# Fitting a minibinder to a charged helical surface

Arginine and lysine pose a double problem for a binder: their tips are charged and favor water, while their stems are greasy. On this target, a sigma factor-like helix-turn-helix DNA-binding protein from Eubacteriales, they shared a surface with small alanines and exposed tyrosines, so polar and nonpolar chemistry had to be matched at close quarters.

Target sequence: MSQTLEQEVMERLPLWENIESGALLYALKQLDERERYVFLARVLDKRPFDVIGVQLGLSYKGAAAVYYRAIRKLKKSIEGVNGYDI

Starting minibinder, 87 residues: DEDEIEVVVDGRRYRVRFIYDEEDGIYFVVASDLDDENEEESDRNYIPIATVKEDGTIILAGFEAPESIAREIAEEARDHILRKKSQ

Co-folded model of the target and the binder:
């Protein structure tokens, strides 16, 4: 996707600082399709987890688990791209 | 059953929730600052604090919030998880 998507995510979920341009976009491409969908629906549309769950055939807790797993994967990918071993 | 606890760190109250990931066998520990007046109750922004394995291993999420605050919340969350296992 575009750098505009990356900027929108960072504005609404400022969990990362000083990341290189394109790093978040690259990390998003590494997520599986469900993880990416749930992450973007939550961050960009502020969609409640129970609504996401109905749309995907998941419980509220199932949708939340996908979301937080996506965040964990994004952090690992972003930090791995920057070359830090943490 | 759904679990949530309240943790007080440096005089601020945090609501802590536990999201179990069946695929990896871990708990996502997430928290919201209850003293933040801008938060809506029904869909508060819960910040990732840590993952906690069933054996009590803590891996801090490494996001925002001072590390000392995150560690205190994560330790209380771990103790809660282990306490429930011993019941």
């Amino acid at each position: 996707m575009s750098q505009t998507l990356e900027q929108e995510v960072m504005e609404r979920l400022p969990l990362w600082e000083n990341i290189e341009s394109g790093a978040l976009l690259y990390a998003l491409k590494q997520l599986d399709e469900r993880e990416r969908y749930v992450f973007l629906a939550r961050v960009l549309d502020k969609r409640p987890f129970d609504v996401i769950g109905v749309q995907l055939g998941l419980s509220y807790k199932g949708a939340a688990a996908v979301y937080y797993r996506a965040i964990r994967k994004l952090k690992k990918s972003i930090e791995g791209v920057n070359g830090y071993d943490i | 059953d759904e679990d949530e606890i309240e943790v007080v760190v440096d005089g601020r109250r945090y609501r802590v929730r536990f999201i179990y990931d069946e695929e990896d066998g871990i708990y996502f520990v997430v928290a919201s600052d209850l003293d933040d007046e801008n938060e809506e109750e029904s869909d508060r922004n819960y910040i990732p604090i840590a993952t906690v394995k069933e054996d009590g291993t803590i891996i801090l999420a490494g996001f925002e919030a001072p590390e000392s605050i995150a560690r205190e919340i994560a330790e209380e969350a771990r103790d809660h998880i282990l306490r429930k296992k011993s019941q």

All structures and binding effects described here came from computation, and none was measured in a laboratory.

The starting binder laid its strands and loops against the target helix bearing Ala64, Ala65, Tyr68, Arg69 and Arg72. A script chose the replacements, and each variant was compared with the parent sequence, meaning the best design up to that point. Replaced residues always belong to the binder, and the partners they touch belong to the target.

## Tyr20→Trp and Ala61→Leu

Strand residue Tyr20 grazed Ala65, while loop residue Ala61 made a backbone hydrogen bond to the target's Lys75. The pair of replacements was predicted to improve binding, and both entered the parent sequence.

The new residues kept the same contacts. Elsewhere, binder Asp21 packed against Arg69 and binder Ile58 against Ile86, although binder Glu23 came near the like-charged Glu35. Better seating may explain the gain, but neither replacement could be credited alone.

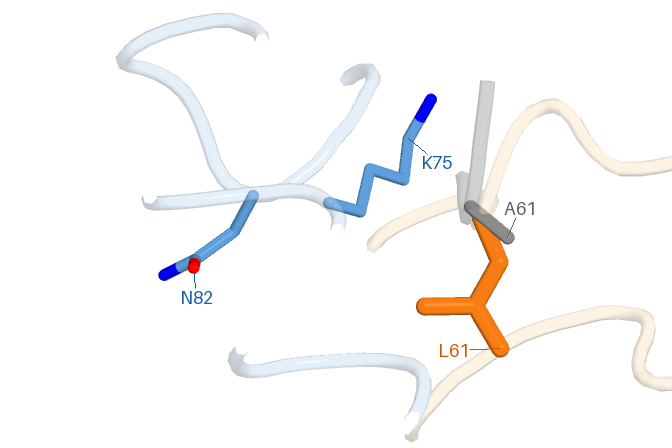
Ala61→Leu near target Lys75 and Asn82, with the old side chain gray, the new one orange and target residues blue. Throughout, dashed lines are the polar contacts of just the one model drawn; the description keeps to bonds found in a majority of the models.

## Glu23→Gly and Ile59→Gly

Glu23, in a loop, formed a salt bridge with Arg69 and lay near Glu35; strand residue Ile59 rested on Asn82 and Gly83. This variant was expected to hurt binding.

Neither glycine held a steady contact, and binder Arg17 lost its hydrogen bond to Tyr60. Removing both a charge pair and a packing surface probably outweighed any relief from repulsion by Glu35.

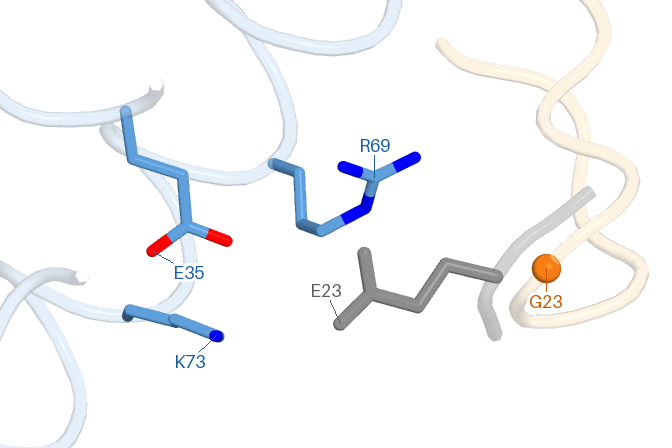
Glu23→Gly beside target Glu35, Arg69 and Lys73.

## Trp20→Phe and Ile59→Thr

Trp20 only brushed Ala65, and Ile59 lay against Asn82 and Gly83. Predicted binding was essentially unchanged, so the parent sequence stayed.

Phe20 remained peripheral, while Thr59 touched Gly83 and Tyr84 and hydrogen-bonded to Asp85. This target loop apparently accepted a polar neighbor as well as a greasy one.

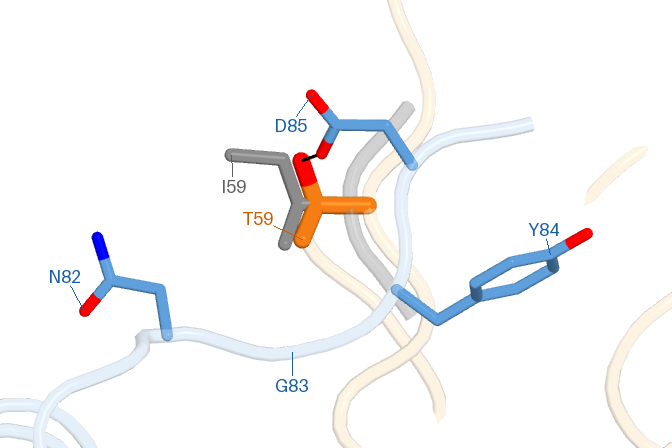
Ile59→Thr alongside target Asn82, Gly83, Tyr84 and Asp85.

## Asp24→Gln and Asp43→Ile

Both loop aspartates made salt bridges, Asp24 with Arg72 and Asp43 with Arg42. Asp43 also touched Tyr60 and bonded to Arg42 through its backbone. Replacing them was predicted to impair binding severely.

No reliable binding arrangement emerged. Losing two negative partners for the target's arginines was a plausible cause, though their shares could not be separated.

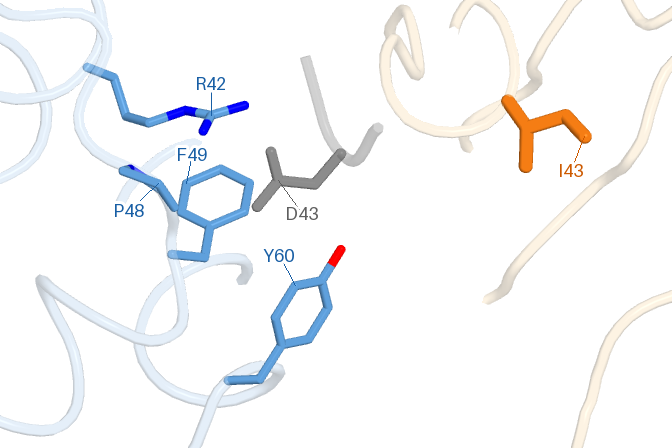
Asp43→Ile overlaid on the parent's pose, near target Arg42, Phe49 and Tyr60.

## Thr51→Tyr

Thr51 sat on a strand, just within reach of Arg72. This single replacement was expected to hurt binding badly.

The complex could no longer be placed with confidence. A tyrosine ring may simply have needed more room than the small threonine had occupied.

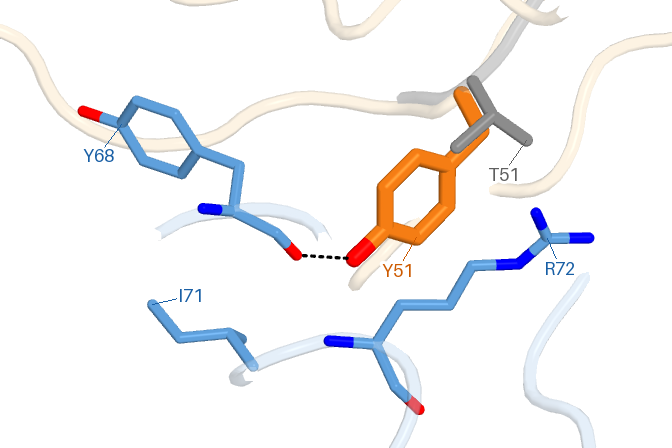
Thr51→Tyr near target Tyr68, Ile71 and Arg72.

## Ile19→Thr and Asp24→Asn

From its strand, Ile19 covered the target's Lys61, Ala64, Ala65 and Tyr68, while Asp24 paired with Arg72. Together, the replacements were predicted to impair binding.

The binder docked differently, leaving Thr19 without a steady partner and Asn24 hydrogen-bonded to the backbone of Gly57. Giving up both nonpolar surface and a charge likely made the original position less attractive.

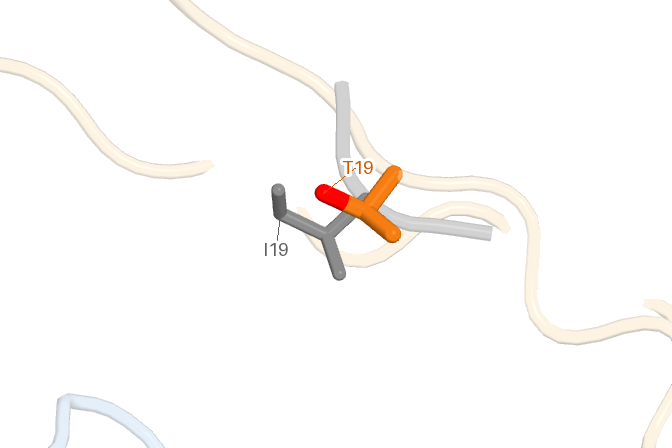
Ile19→Thr with the old binder overlaid on the new pose, where no target residue is close enough to be drawn.

## Asp43→Trp and Phe63→Met

Asp43 engaged Arg42 and Tyr60, and loop residue Phe63 nestled against Leu15 and Ile71. The prediction was that this combination would greatly impair binding.

It yielded no trustworthy docked structure. A bulky, neutral tryptophan seemed a poor partner for the arginine's charge, but the flexible methionine could also have contributed.

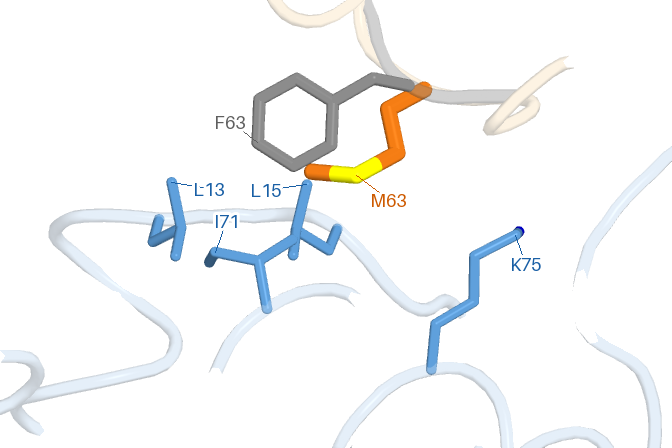
Phe63→Met overlaid on the parent's pose, among target Leu13, Leu15, Ile71 and Lys75.

## Arg17→Lys and Phe63→Ile

Strand residue Arg17 hydrogen-bonded to Tyr60, while Phe63 touched Leu15 and Ile71. These replacements were expected to help binding, and both were carried forward.

Lys17 preserved the hydrogen bond, and Ile63 lay against Leu15 and Lys75. A compact, branched side chain may have suited the leucine and the lysine's stem, though its effect was not isolated from that of Lys17.

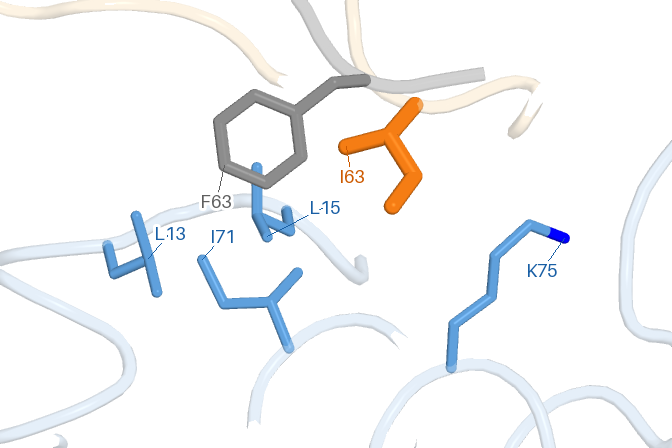
Phe63→Ile among target Leu13, Leu15, Ile71 and Lys75.

## Val30→Leu and Arg44→Asn

Val30 reached Tyr68 from a strand, and loop residue Arg44 skimmed Arg42. Changing both was predicted to impair binding.

Leu30 still touched Tyr68, and Asn44 gained a hydrogen bond to Arg42, but binder Asp43 lost its salt bridge to that arginine. The exchange may have been a poor one, or the larger leucine may have fitted less well.

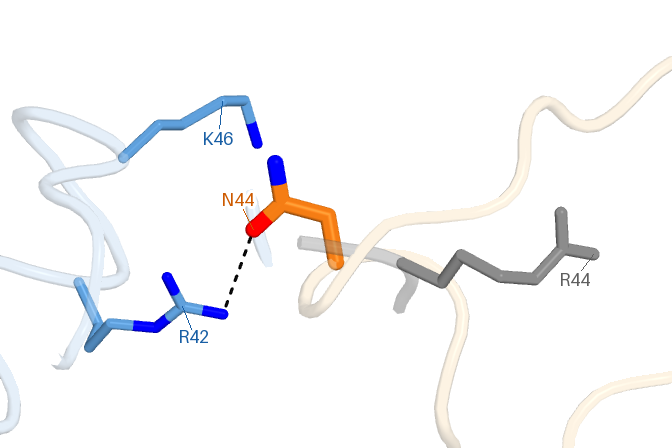
Arg44→Asn beside target Arg42 and Lys46.

## Asp24→Gly and Ile63→Val

Asp24 supplied the salt bridge to Arg72, and Ile63 leaned on Leu15 and Lys75. Shortening both was expected to hurt binding substantially.

The binder's placement became uncertain. As in the earlier variants that neutralized position 24, the missing charge was a suspect, here compounded by a smaller nonpolar side chain at 63.

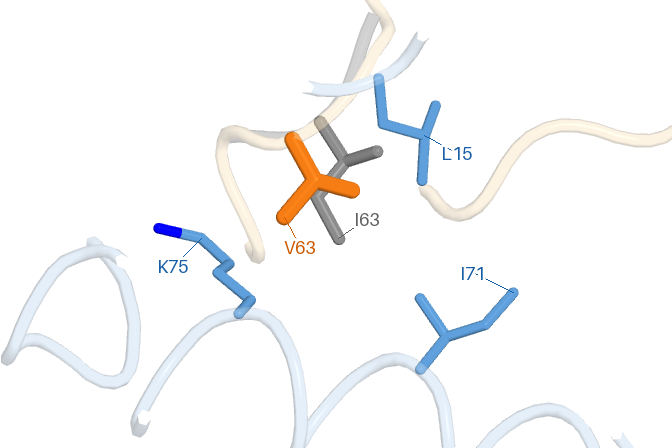
Ile63→Val overlaid on the parent's pose, near target Leu15, Ile71 and Lys75.

## Glu2→Tyr and Glu23→Asn

Glu2, near the chain's start, had only slight contact with the target's Lys61; Glu23 paired with Arg69. Binding was predicted to be heavily impaired.

No dependable complex formed in the model. Both replacements removed negative charge facing basic residues, and asparagine could not have reproduced the salt bridge.

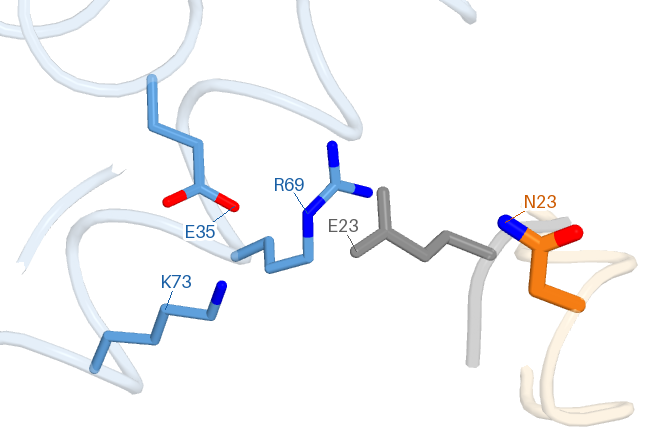
Glu23→Asn overlaid on the parent's pose, beside target Glu35, Arg69 and Lys73.

## Asp21→Gly and Glu23→Leu

Strand residue Asp21 and nearby Glu23 both packed against Arg69 and formed salt bridges with it. This variant was expected to hurt binding severely.

Its docking was unresolved. Leucine might have covered the arginine's stem, but neither new residue could balance its charge, and glycine may also have loosened the strand.

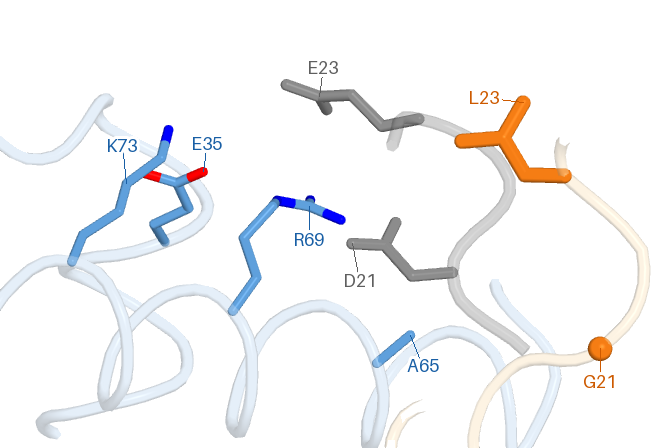
Glu23→Leu and Asp21→Gly overlaid on the parent's pose, near target Glu35, Ala65, Arg69 and Lys73.

## Ile26→Leu

Ile26, on a strand, made glancing contact with Arg72. Moving its branch point was predicted to improve binding, and leucine joined the parent sequence.

Leu26 touched Arg72 just as lightly, while binder Asp1 gained a backbone hydrogen bond to the target's Lys61. The local contacts did not explain the improvement.

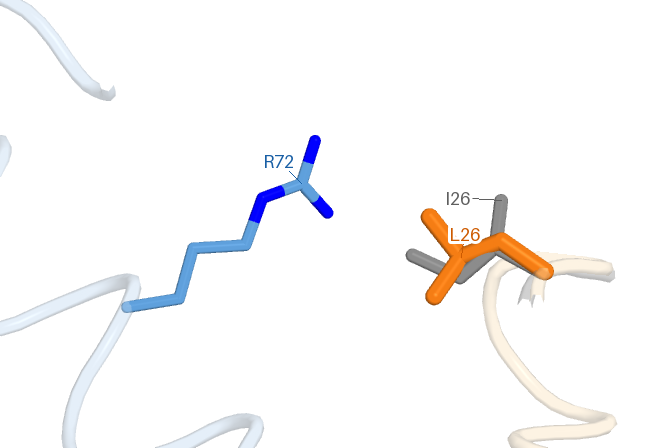
Ile26→Leu next to target Arg72.

## Leu61→Lys and Glu75→Asp

The binder's Leu61 by now packed against Arg72 and kept its backbone bond to the target's Lys75. The binder's helical Glu75 grazed Ile86. A large impairment of binding was predicted for the pair.

The new lysine touched Asp85 instead, and Asp75 had no steady partner. Binder Phe18 and Ile19 lost contact with the target's Lys61, and binder Thr51 with Arg72. Placing a positive charge beside Arg72 may have unsettled the interface.

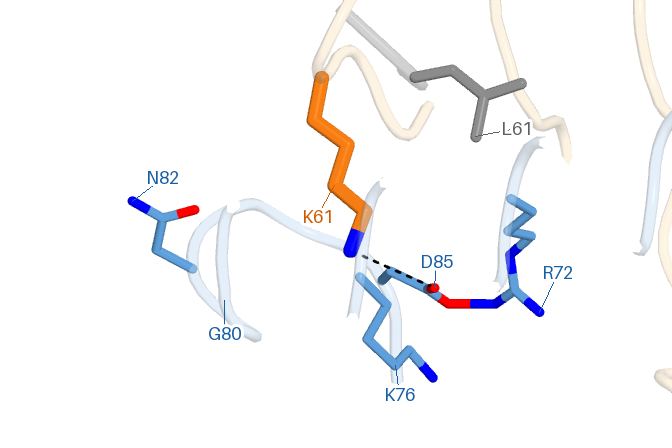
Leu61→Lys near target Arg72, Lys76, Asn82 and Asp85.

## Ile19→Val and Phe28→Tyr

Ile19 spanned the target's Lys61, Ala64, Ala65 and Tyr68, while strand residue Phe28 lay across Tyr68, Arg69 and Arg72. These conservative replacements were expected to hurt binding.

Tyr28 retained the ring's contacts, but Val19 no longer reached the target's Lys61. Either the shorter reach or the cost of accommodating a hydroxyl could have been responsible.

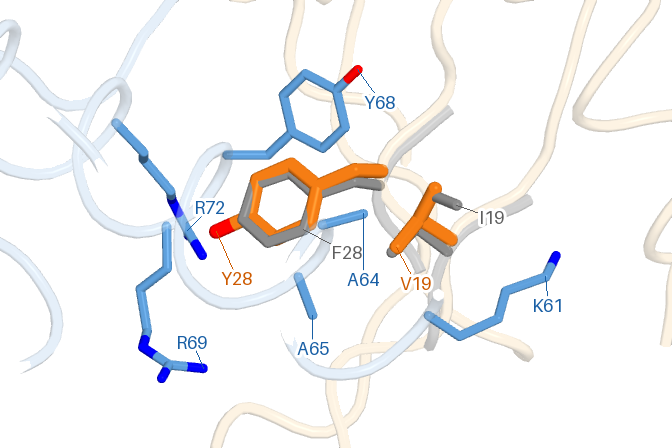
Ile19→Val and Phe28→Tyr against target Lys61, Ala64, Ala65, Tyr68, Arg69 and Arg72.

## Ile63→Trp

Ile63 rested on Leu15 and Lys75. On its own, tryptophan was predicted to impair binding.

It kept those partners and also reached Trp16 and Ile71. Touching more of the target was therefore no guarantee of a better design; the large, rigid ring perhaps fitted awkwardly.

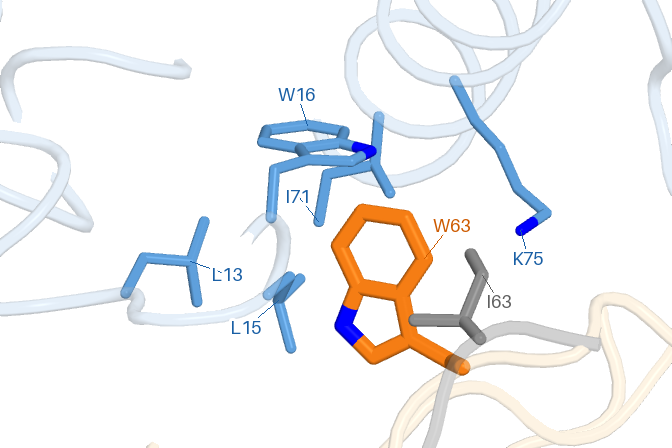
Ile63→Trp among target Leu15, Trp16, Ile71 and Lys75.

## Asp24→Glu and Arg44→Met

Asp24 paired with Arg72, and Arg44 lay at the fringe of Arg42. The replacements were expected to make little difference to binding and were not retained.

Glu24 preserved the salt bridge and touched Arg69, while Met44 packed along Arg42, Lys46 and Arg47. Set against the neutral replacements at 24, this suggested that charge mattered more there than exact length.

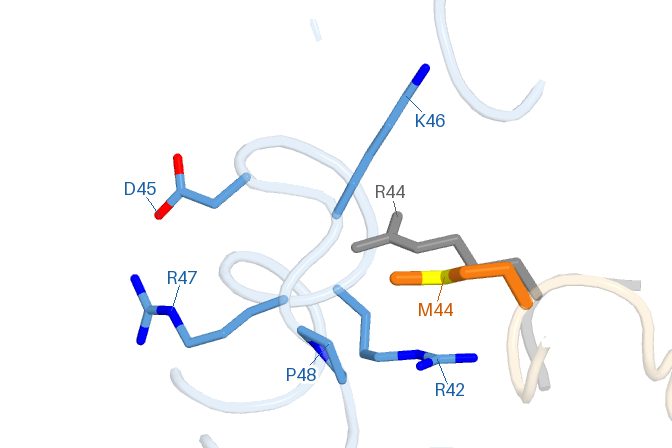
Arg44→Met near target Arg42, Lys46 and Arg47.

## Phe28→Tyr and Tyr46→Leu

Phe28 covered Tyr68, Arg69 and Arg72, and loop residue Tyr46 lightly touched Tyr68. This pairing was predicted to impair binding sharply.

Tyr28 added a hydrogen bond to Arg72, and Leu46 brushed Phe49, Tyr60 and Tyr68. However, binder Phe18 and Ile19 let go of the target's Lys61, and binder Asp21 stopped packing on Arg69. The new bond apparently could not offset poorer seating.

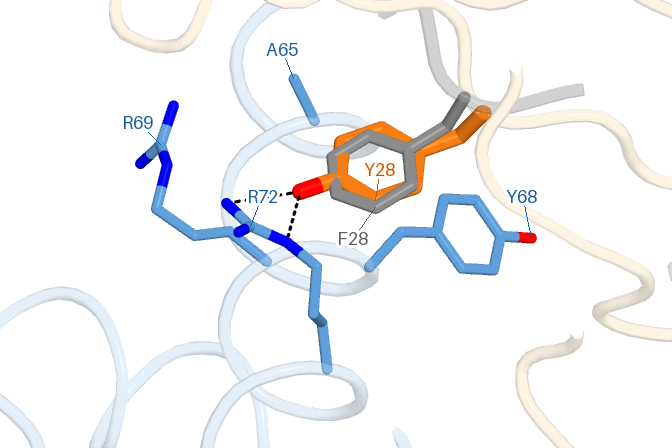
Phe28→Tyr beside target Ala65, Tyr68, Arg69 and Arg72.

## Ile19→Val and Glu41→Asp

Ile19 contacted the target's Lys61, Ala64, Ala65 and Tyr68, whereas loop residue Glu41 had no steady partner. Trimming both was expected to hurt binding greatly.

The binder shifted, Val19 kept only Ala65 and Tyr68, and backbone bonds from binder Asp1 and Phe18 to the target's Lys61 disappeared. With Asp41 still out of contact, valine was the likelier cause, though it was never tested alone.

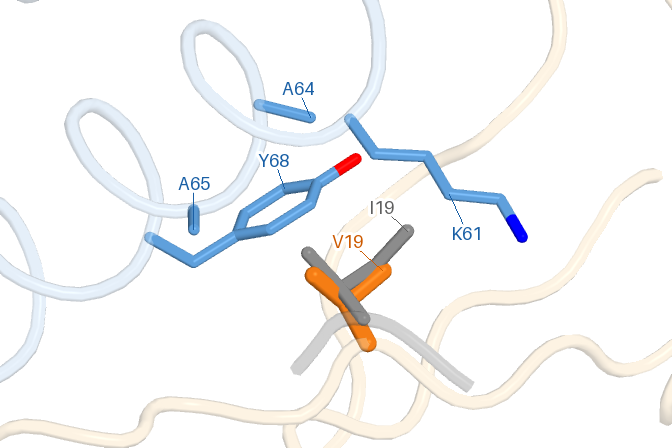
Ile19→Val near target Lys61, Ala64, Ala65 and Tyr68.

## The resulting design

The best design combined Arg17→Lys, Tyr20→Trp, Ile26→Leu, Ala61→Leu and Phe63→Ile. It was predicted to bind far better than the starting minibinder, with a confidently modelled interface.

Final sequence: DEDEIEVVVDGRRYRVKFIWDEEDGLYFVVASDLDDENEEESDRNYIPIATVKEDGTIILLGIEAPESIAREIAEEARDHILRKKSQ

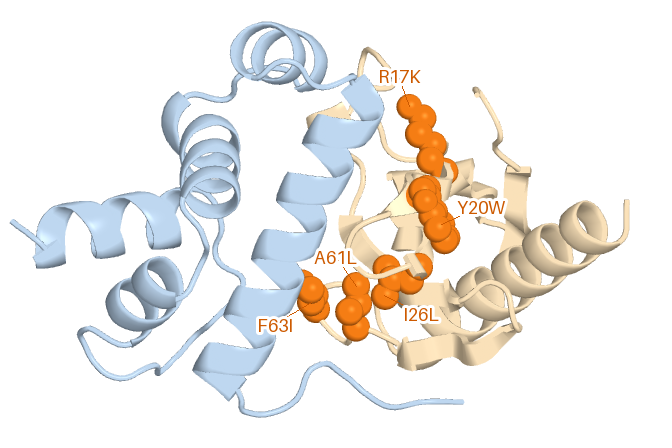
The whole final complex, with the target pale blue, the binder pale orange and side chains that differ from the start as orange spheres.

## What this target asks of a binder

The predictions favored a nonpolar center bordered by acids. Binder Ile19, Phe28, Val30 and Pro48 gathered around the target's Tyr68, with isoleucine also covering Ala64 and Ala65. Binder Asp21 and Glu23 paired with Arg69, and an acid at 24, either aspartate or glutamate, paired with Arg72. Every variant that removed one of these charges, or Asp43 near Arg42, fared worse, although each carried a second replacement.

Toward the edges, the models favored leucine at binder position 61 against Arg72, a small residue such as threonine at 51, and a medium-sized nonpolar isoleucine at 63 against Leu15 and Lys75. Binder Ile58 and Leu60 added packing and backbone hydrogen bonds to the target's Ile86 and Tyr84, respectively.

The clearest things to avoid, each tested alone, were tyrosine at binder position 51 and tryptophan at 63. Paired replacements also argued against shrinking Ile19, adding a hydroxyl to Phe28, putting a positive charge at 61 or neutralizing the acids that faced the target's arginines.